# Reading side-chain changes in a minibinder against a bacterial thioredoxin domain-containing protein

The target is a thioredoxin domain-containing protein from bacteria.

Target sequence: MRKIFSTIFFLVYGCNNNSLDLEVVSGSEFLNNMSKIHTSKIILVNIWSTWCEPCIEEFPYVVGLEKKYDANDLDVIFFSVDWDEQSKEARSFLKDQQVMGKHYRKREGDDQLFINAFSTEWTGAIPFTVLYDRNGELLAQWEGKRSESYFYAKIDSLLTLFGS

Starting minibinder: VKLKPFDELSEDFLPEFQSMFRSFERYLERRARRLRRAGRSSAEEIEEEERLLRRRFEELMEAIYRHARRRAR

Backbone model:
């Protein structure tokens, strides 16, 4: 049987892209490096926590965006504000949602600096969704849980603008 | 001994922040029930972890409150 050769190739060639990377960063560290790492037309950042019920309720809709849109058009980033004591719970939740790739958790520190790093209009309420272009310019933002159709309509509208 | 309750803070917040307070309290209740059912944590350990998490949440809500006051000026 020659199946061992093929299996070994798939297992050995299994990429880092099939794993969850949950990097601990400050808001400023993320934003300073975002355009070097995340190069899609739209970079969606969803700020959430395991203790936030409305974050959890909308989570499948946000995960579903990666299946709906091409990776060149949209990159979905989950940014947890769970504390260090909850880091295993945050990672476990992301794995249960089948989230893979590069995502982030907030480094402990000054919460006001974190809030202000993302948007001067953000009150700090979660869930918070903020959209940037590949240059790090703010495209859209909203606080609170949204429907699946709201997410689709917002992304489609922005992609139409880029296509003109 | 009760920690100074952040329910005094919640009365000054907009409805969306009051929802955050309720969400956090329900999370602690679910967490405590899960840990008791699992039987791997003592009641003392669960209570200590809850005190820590409440301090973390209070610090966050305090930061949000100060941020909101600065914007109102």
């Amino acid at each position: 049987m020659r199946k061992i050769f093929s299996t070994i190739f798939f297992l050995v060639y299994g990429c880092n892209n099939n794993s969850l990377d949950l990097e601990v960063v400050s808001g400023s560290e993320f934003l300073n490096n975002m355009s070097k790492i995340h190069t899609s037309k739209i970079i969606l950042v969803n700020i959430w926590s395991t203790w936030c019920e409305p974050c959890i309720e909308e989570f499948p809709y946000v995960v579903g965006l990666e299946k709906k849109y091409d990776a060149n058009d949209l990159d979905v980033i989950f940014f947890s504000v769970d504390w260090d004591e909850q880091s295993k719970e945050a990672r476990s939740f992301l794995k249960d949602q089948q989230v893979m790739g590069k995502h982030y958790r907030k480094r402990e520190g000054d919460d006001q600096l974190f809030i202000n790093a993302f948007s001067t209009e953000w009150t700090g309420a979660i869930p918070f969704t903020v959209l940037y272009d590949r240059n790090g310019e703010l495209l859209a933002q909203w606080e609170g849980k949204r429907s699946e159709s709201y997410f689709y309509a917002k992304i489609d509208s922005l992609l139409t603008l880029f296509g003109s | 001994v009760k920690l100074k309750p952040f329910d005094e803070l919640s009365e000054d917040f907009l409805p969306e922040f009051q929802s955050m307070f309720r969400s956090f309290e329900r999370y602690l209740e679910r967490r405590a029930r899960r840990l008791r059912r699992a039987g791997r944590s003592s009641a003392e350990e669960i209570e200590e972890e809850e005190r820590l998490l409440r301090r973390r949440f209070e610090e966050l809500m305090e930061a949000i409150y100060r941020h909101a006051r600065r914007r109102a000026r």

All structures here are computed rather than measured, as is every verdict on whether a change helps, harms or spares binding.

## 1. Positions 17, 52, 63 and 71

The first variant changes the binder from F to Y at position 17, L to K at 52, A to M at 63 and R to N at 71. It ranks lower than the starting design, which remains the incumbent.

Binder M63 spreads over target D111, Q112 and I115, but the backbone hydrogen bond to Q112 goes. Binder Y17 leaves target A125, K52 leaves target E85, and N71 gives up arginine's salt bridge with target E121. These scattered losses may outweigh the methionine's added packing.

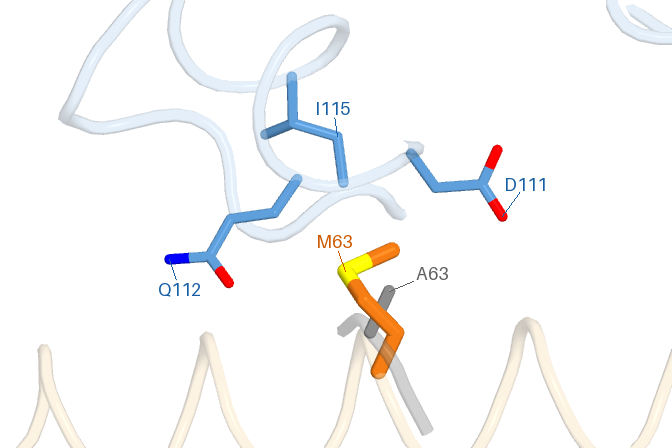
A to M at binder position 63 beside target D111, Q112 and I115, with the old side chain gray, the new one orange and target residues blue. Only one of the repeated predictions is pictured each time, with dashes for its possible hydrogen bonds; the text counts only contacts that most of the models share.

## 2. Positions 27 and 53

With Y to S at position 27 and L to A at 53, the variant is a poorer predicted binder, and the incumbent stays.

Binder Y27 lies against target T50, W51 and E89 and hydrogen-bonds to Q86 and E89; serine keeps only the W51 contact. Binder L53 covers target W83 and Q86, whereas alanine just grazes W83. Shrinking both side chains probably leaves this patch underfilled.

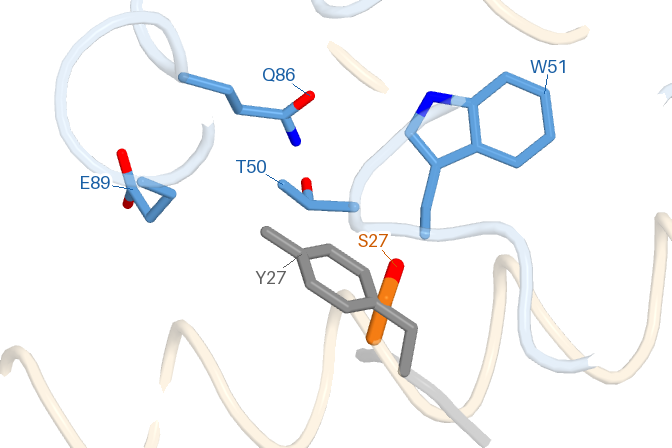
Y to S at binder position 27, with target T50, W51, Q86 and E89.

## 3. Positions 17 and 71

Changing F to A at position 17 and R to F at 71 leaves predicted affinity about level. The incumbent is retained.

Binder A17 no longer reaches target T123 and A125. Binder F71 exchanges arginine's polar bonds to target E121 for packing along E121, W122 and T123. Either the new ring compensates for the losses, or neither original side chain contributes much.

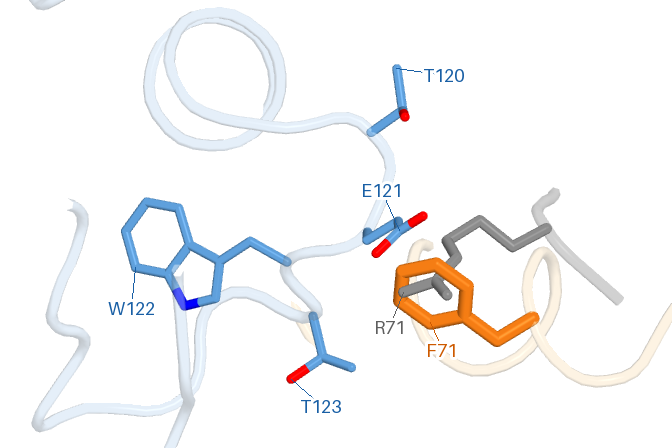
R to F at binder position 71, with target T120, E121, W122 and T123.

## 4. Positions 27 and 67

This variant has Y to N at position 27 and H to N at 67. It is superior by the score and becomes the incumbent, carrying both changes forward.

Binder N27 still touches target W51 and hydrogen-bonds to Q86, and it adds a bond to the T50 backbone. Target E89, formerly engaged by the tyrosine, now pairs with binder R31. Binder N67 trades histidine's contacts with target I115, N116 and W122 for hydrogen bonds to Q112 and the T123 backbone. A short amide can both donate and accept hydrogen bonds, which plausibly suits these loop edges, though the credit cannot be divided between the changes.

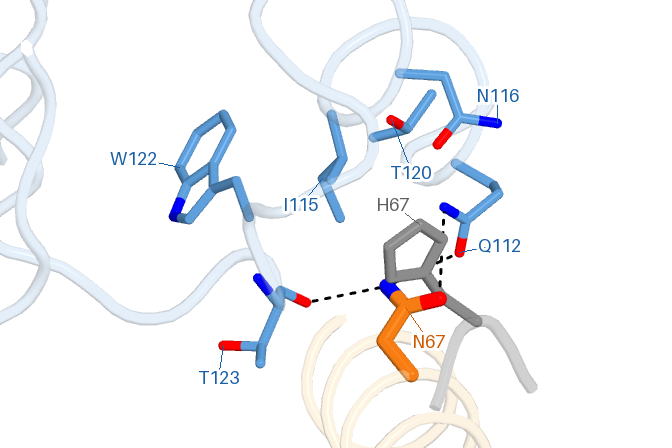
H to N at binder position 67, with target Q112, I115, N116, T120, W122 and T123.

## 5. Positions 27 and 56

With N to W at position 27 and R to K at 56, the variant ranks about equally and is not adopted.

Binder K56 does what arginine does, resting on target W83 and forming salt bridges with E85 and E108. Binder W27 loses asparagine's hydrogen bonds but lies against target W51 and Q86. Packing may therefore be able to stand in for polar bonds here.

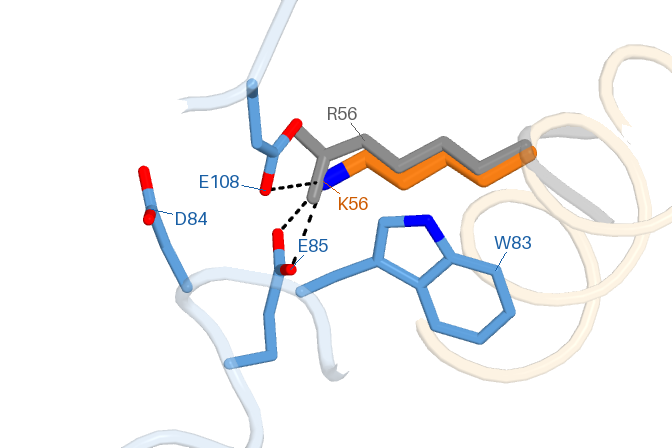
R to K at binder position 56, with target W83, D84, E85 and E108.

## 6. Positions 46 and 71

The changes are I to V at position 46 and R to A at 71. Predicted binding is essentially unchanged, so the incumbent holds.

Binder position 46 has no lasting target contact in either form. In the incumbent, binder R71 hydrogen-bonds to the target backbone from T120 to W122 and pairs with E143, and alanine loses all of this. A flexible, well-solvated side chain can apparently look busy while contributing little.

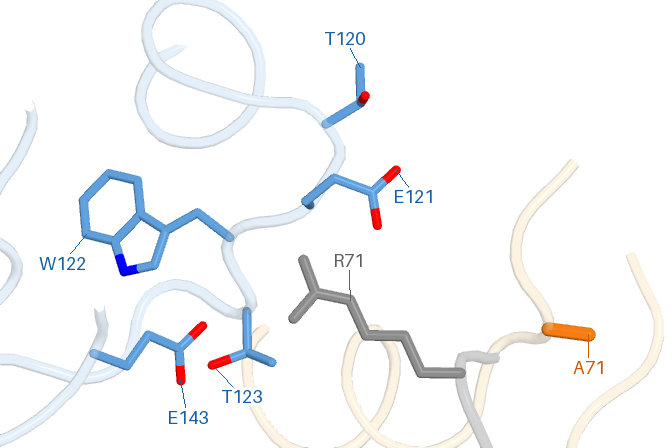
R to A at binder position 71, with target T120, E121, W122, T123 and E143.

## 7. Positions 23, 27, 53 and 64

Here the binder goes from S to N at position 23, N to Y at 27, L to I at 53 and I to R at 64. Predicted affinity falls steeply, and none of these is kept.

Binder N23 loses serine's hydrogen bonds to the backbone of target W51 and E53. Binder R64 brings a charge to target G124 and A125 and loses isoleucine's contact with T123. Binder Y27 and I53 stay well engaged, but M20 separates from target W51 and F24 from W83. Disturbed nonpolar packing is a likely cost.

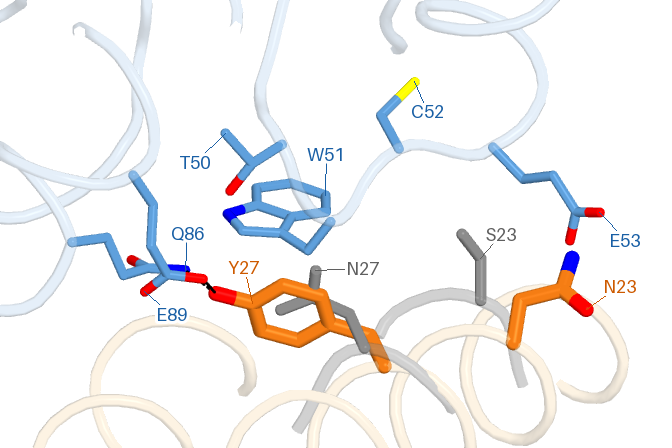
N to Y at binder position 27 and S to N at 23, with target T50, W51, C52, E53, Q86 and E89.

## 8. Positions 34 and 60

The variant with R to Q at position 34 and L to W at 60 is inferior by the score and is set aside.

Binder Q34 loses the salt bridge with target E89. Binder W60 reaches target V81, K106, F114, I115, W122 and G124, but abandons leucine's contact with W51. Binder E59 also ends up near the like-charged target D111. The bulky ring may be straining the fit; in any case, its broader contact does not rescue this pair.

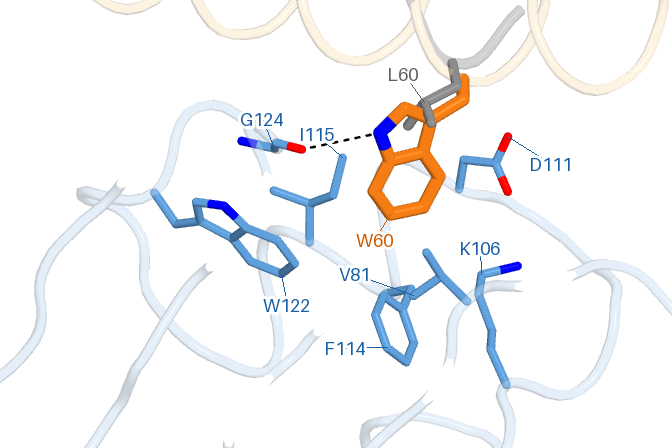
L to W at binder position 60, with target V81, K106, D111, F114, I115, W122 and G124.

## 9. Positions 24, 26, 53 and 56

Next come F to L at position 24, R to D at 26, L to R at 53 and R to I at 56. The variant ranks far lower, leaving the incumbent in place.

No reliable bound arrangement emerges, so only the old contacts can guide us. Binder F24 and L53 both cover target W83, while binder R26 pairs with target E53 and binder R56 with target E85 and E108. The changes plausibly disrupt packing and charge pairing together, with aspartate replacing attraction to target E53 by repulsion.

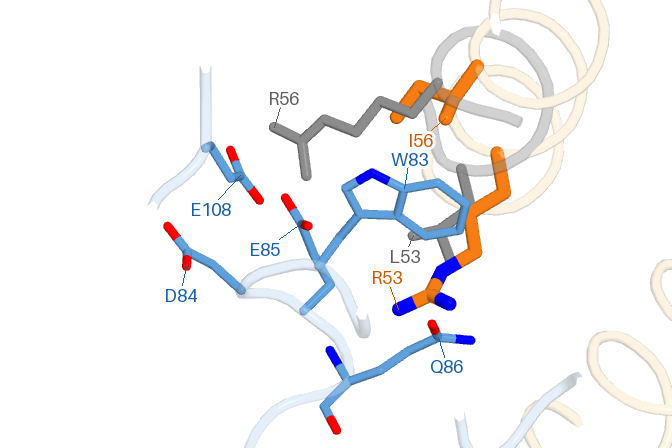
R to I at binder position 56 and L to R at 53, laid onto the earlier design's pose, with target W83, D84, E85, Q86 and E108.

## 10. Positions 16, 52, 56 and 59

This variant combines E to I at position 16, L to R at 52, R to K at 56 and E to S at 59. It is a better predicted binder and takes over as incumbent with all four changes.

Binder R52 forms a salt bridge with target E85, which leucine only brushes. Binder K56 preserves the pairing with target E85 and E108. Binder I16 and S59 make little contact, but they remove negative charges near target E143 and D111. Binder F13 also settles onto target T123 and A125. A better charge match to this acidic surface is a reasonable explanation, although no single change is isolated.

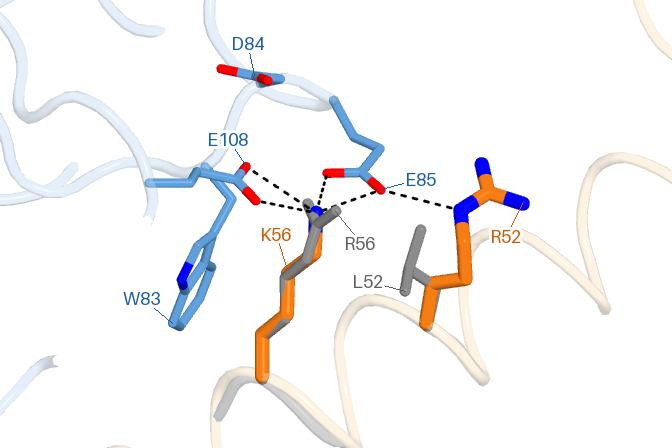
R to K at binder position 56 and L to R at 52, with target W83, D84, E85 and E108.

## 11. Positions 52, 53, 56 and 67

The changes are R to H at position 52, L to H at 53, K to T at 56 and N to S at 67. They are predicted to destabilize the complex severely and are discarded.

The modelled placement is too uncertain to read new contacts from. In the incumbent, binder R52 and K56 pair with target E85, binder L53 covers target W83, and binder N67 bonds to target Q112 and T123. Mostly neutral histidine and uncharged threonine are unlikely to sustain those salt bridges.

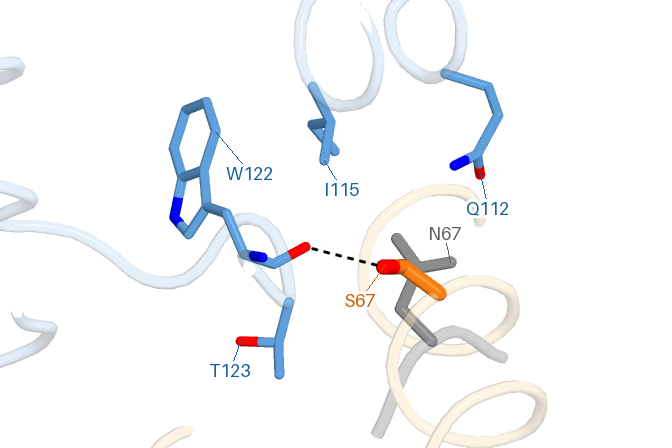
N to S at binder position 67, with target Q112, I115, W122 and T123.

## 12. Positions 23, 49, 57 and 68

With S to A at position 23, E to P at 49, F to W at 57 and A to V at 68, predicted affinity falls. The incumbent stands.

The changed residues keep their partners, so their contacts explain little: binder A23 still meets target E53, P49 meets target E85, and W57 meets target W51 and W83. Binder V68 even packs more closely on target T123. Elsewhere, binder F13 leaves target T123 and A125, and binder M20 leaves target W51. Proline within a helix, or the larger ring at 57, might shift the fit.

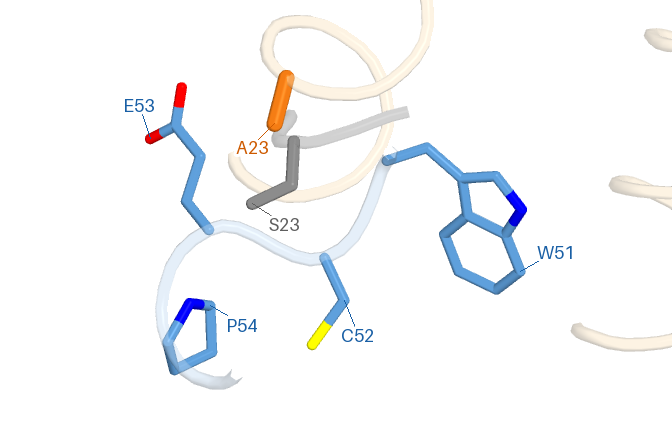
S to A at binder position 23, with target W51, C52, E53 and P54.

## 13. Positions 26, 52, 67 and 71

This variant carries R to Y at position 26, R to Y at 52, N to D at 67 and R to A at 71. It is far inferior by the score and goes no further.

Losing the arginines removes salt bridges with target E53, E85 and E143. Binder D67 keeps the bond to target Q112 but loses the one to the T123 backbone, perhaps because a carboxylate cannot donate hydrogen bonds. Since alanine at 71 is tolerated in variant 6, suspicion falls mainly on the other changes.

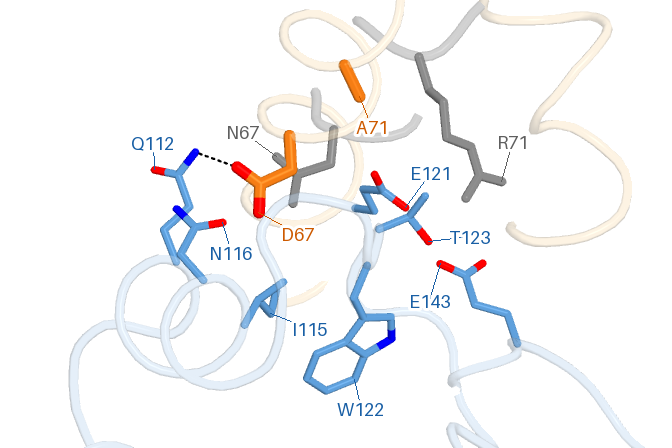
N to D at binder position 67 and R to A at 71, with target Q112, I115, N116, E121, W122, T123 and E143.

## 14. Positions 23 and 27

Changing S to T at position 23 and N to Q at 27 gives a poorer predicted binder, so the incumbent continues.

Binder T23 touches target W51 and hydrogen-bonds to E53. Binder Q27 bonds to target T50 and Q86 but loses asparagine's packing on W51. Binder F13 and M20 both come away from target A125. Even slightly larger side chains may alter how the first helix sits.

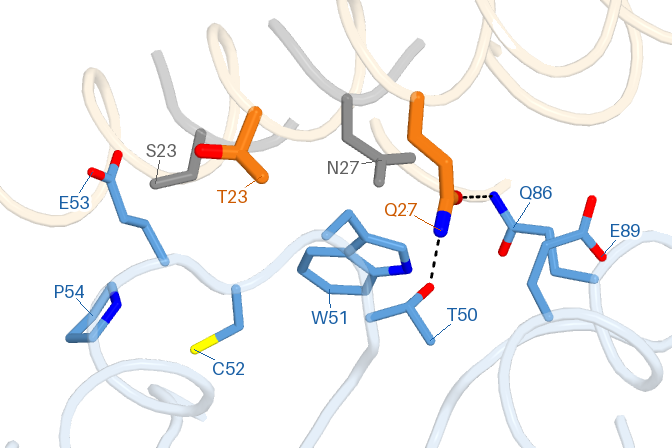
S to T at binder position 23 and N to Q at 27, with target T50, W51, C52, E53, P54, Q86 and E89.

## 15. Positions 30, 31, 52 and 57

The binder now takes R to Q at position 30, R to V at 31, R to Q at 52 and F to L at 57. Predicted affinity falls sharply, and the incumbent is unchanged.

The arginines at binder positions 30, 31 and 52 pair with target E53, E89 and E85 respectively, and their neutral replacements cannot. Binder L57 still lies against target W51 and W83. Lost charge pairing is the likeliest cause, though the smaller side chain at 57 may contribute.

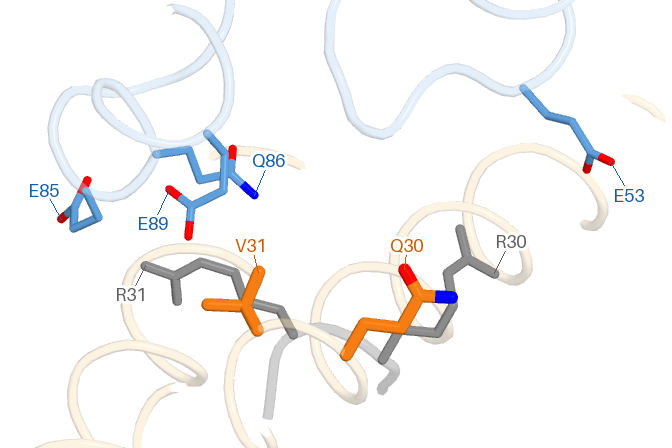
R to V at binder position 31 and R to Q at 30, with target E53, E85, Q86 and E89.

## 16. Positions 13, 26, 52 and 68

With F to M at position 13, R to P at 26, R to V at 52 and A to Q at 68, the variant ranks lower and is dropped.

Binder M13 loses phenylalanine's packing on target T123 and A125, while binder Q68, like alanine, hardly meets the target. Salt bridges with target E53 and E85 disappear, and proline may distort the first helix. New contacts from binder I16, M20 and S23 evidently do not make up the difference.

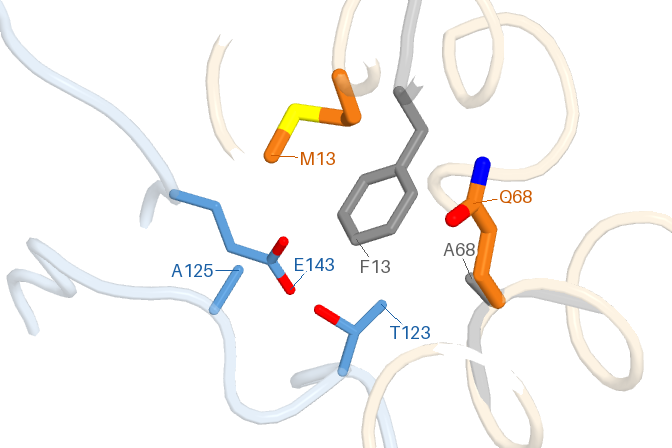
F to M at binder position 13 and A to Q at 68, with target T123, A125 and E143.

## 17. Positions 26, 27, 31 and 49

The changes are R to N at position 26, N to V at 27, R to H at 31 and E to R at 49. They are predicted to destabilize the complex, and the incumbent remains.

Binder R49 takes over R31's bonds to target E89 and the E85 backbone. Nothing replaces binder R26's salt bridge with target E53, however, and binder V27 touches target W51 without bonding to T50 or Q86. The relocated arginine seems to offer only partial compensation.

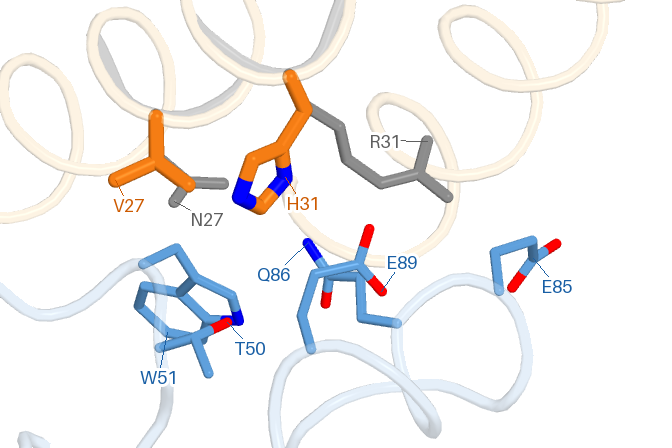
N to V at binder position 27 and R to H at 31, with target T50, W51, E85, Q86 and E89.

## 18. Positions 30, 56, 63 and 64

This variant has R to Y at position 30, K to A at 56, A to F at 63 and I to K at 64. It is a much poorer predicted binder and is not taken up.

The model cannot place it on the target with confidence. The charges that pair with target E53, E85 and E108 at binder positions 30 and 56 are gone. Phenylalanine may crowd the space by target D111, Q112 and I115, and lysine puts a charge where isoleucine fits against target T123 to A125.

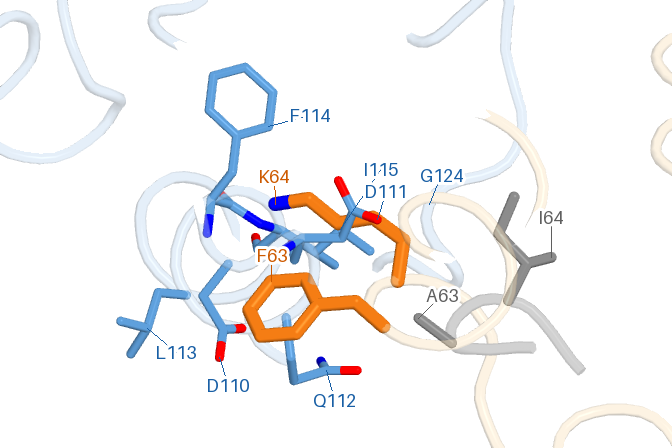
I to K at binder position 64 and A to F at 63, laid onto the earlier design's pose, with target D110, D111, Q112, L113, F114, I115 and G124.

## 19. Positions 24, 56, 63 and 64

With F to L at position 24, K to T at 56, A to V at 63 and I to L at 64, the variant ranks far below the incumbent, which is kept.

Binder L24 reaches target W51 but not W83, and binder L64 loses target T123. Binder V63 presses on target Q112. Binder T56 stays on target W83 without the salt bridges to E85 and E108, although binder R52 picks up E108. Both shape and charge probably matter, since the nonpolar swaps preserve chemistry yet lose contacts.

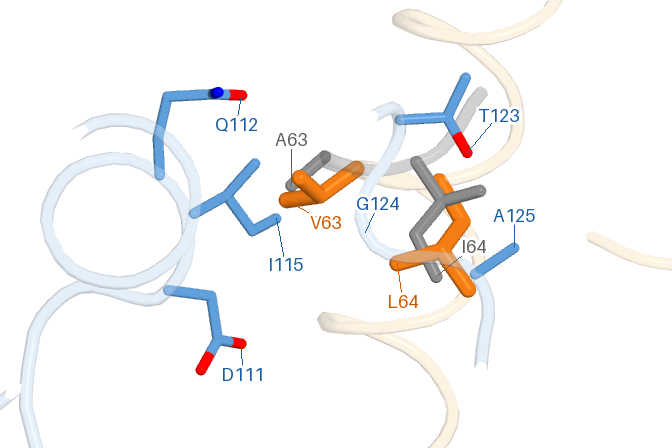
I to L at binder position 64 and A to V at 63, with target D111, Q112, I115, T123, G124 and A125.

## The resulting design

The best design overall is variant 10, which includes the changes from variant 4. It ranks far higher than the start, and its interface is predicted with confidence.

Final sequence: VKLKPFDELSEDFLPIFQSMFRSFERNLERRARRLRRAGRSSAEEIEEEERRLRRKFESLMEAIYRNARRRAR

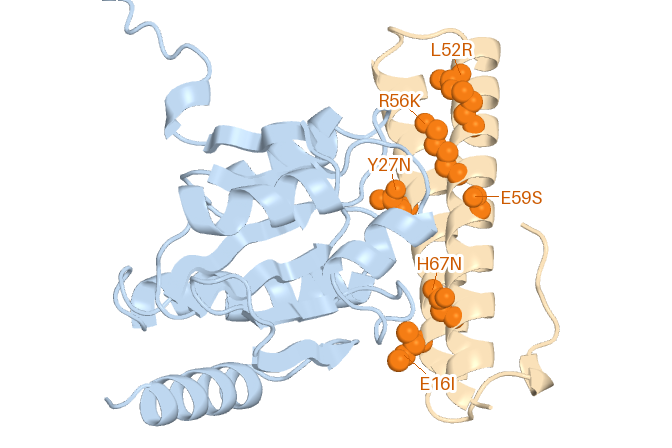
The whole final complex, with the target pale blue, the binder pale orange and side chains that differ from the start as orange spheres.

## What this target wants

The predictions favor a nonpolar center over target W51 and W83, supplied by binder M20, F24, L53, F57 and L60. Binder F13 and I64 extend it onto the target loop from T123 to A125.

Around that center, they favor positive side chains facing the target's glutamates: binder R26 and R30 for target E53, binder R31 and R34 for target E89, and binder R52 and K56 for target E85, with K56 also reaching E108. Arginine serves at 56 too. Small polar residues suit the edges, with serine at binder position 23 and asparagine at 27 and 67, though tryptophan at 27 appears tolerable. Position 71 seems permissive.

The predictions disfavor stripping away those positive charges, placing acidic residues near the target's own, putting a charge at binder position 64, enlarging 60 or 63, shrinking 24 and inserting proline into the helices. Most of these preferences are inferred from changes made together, so they say more about the overall pattern than about any single residue.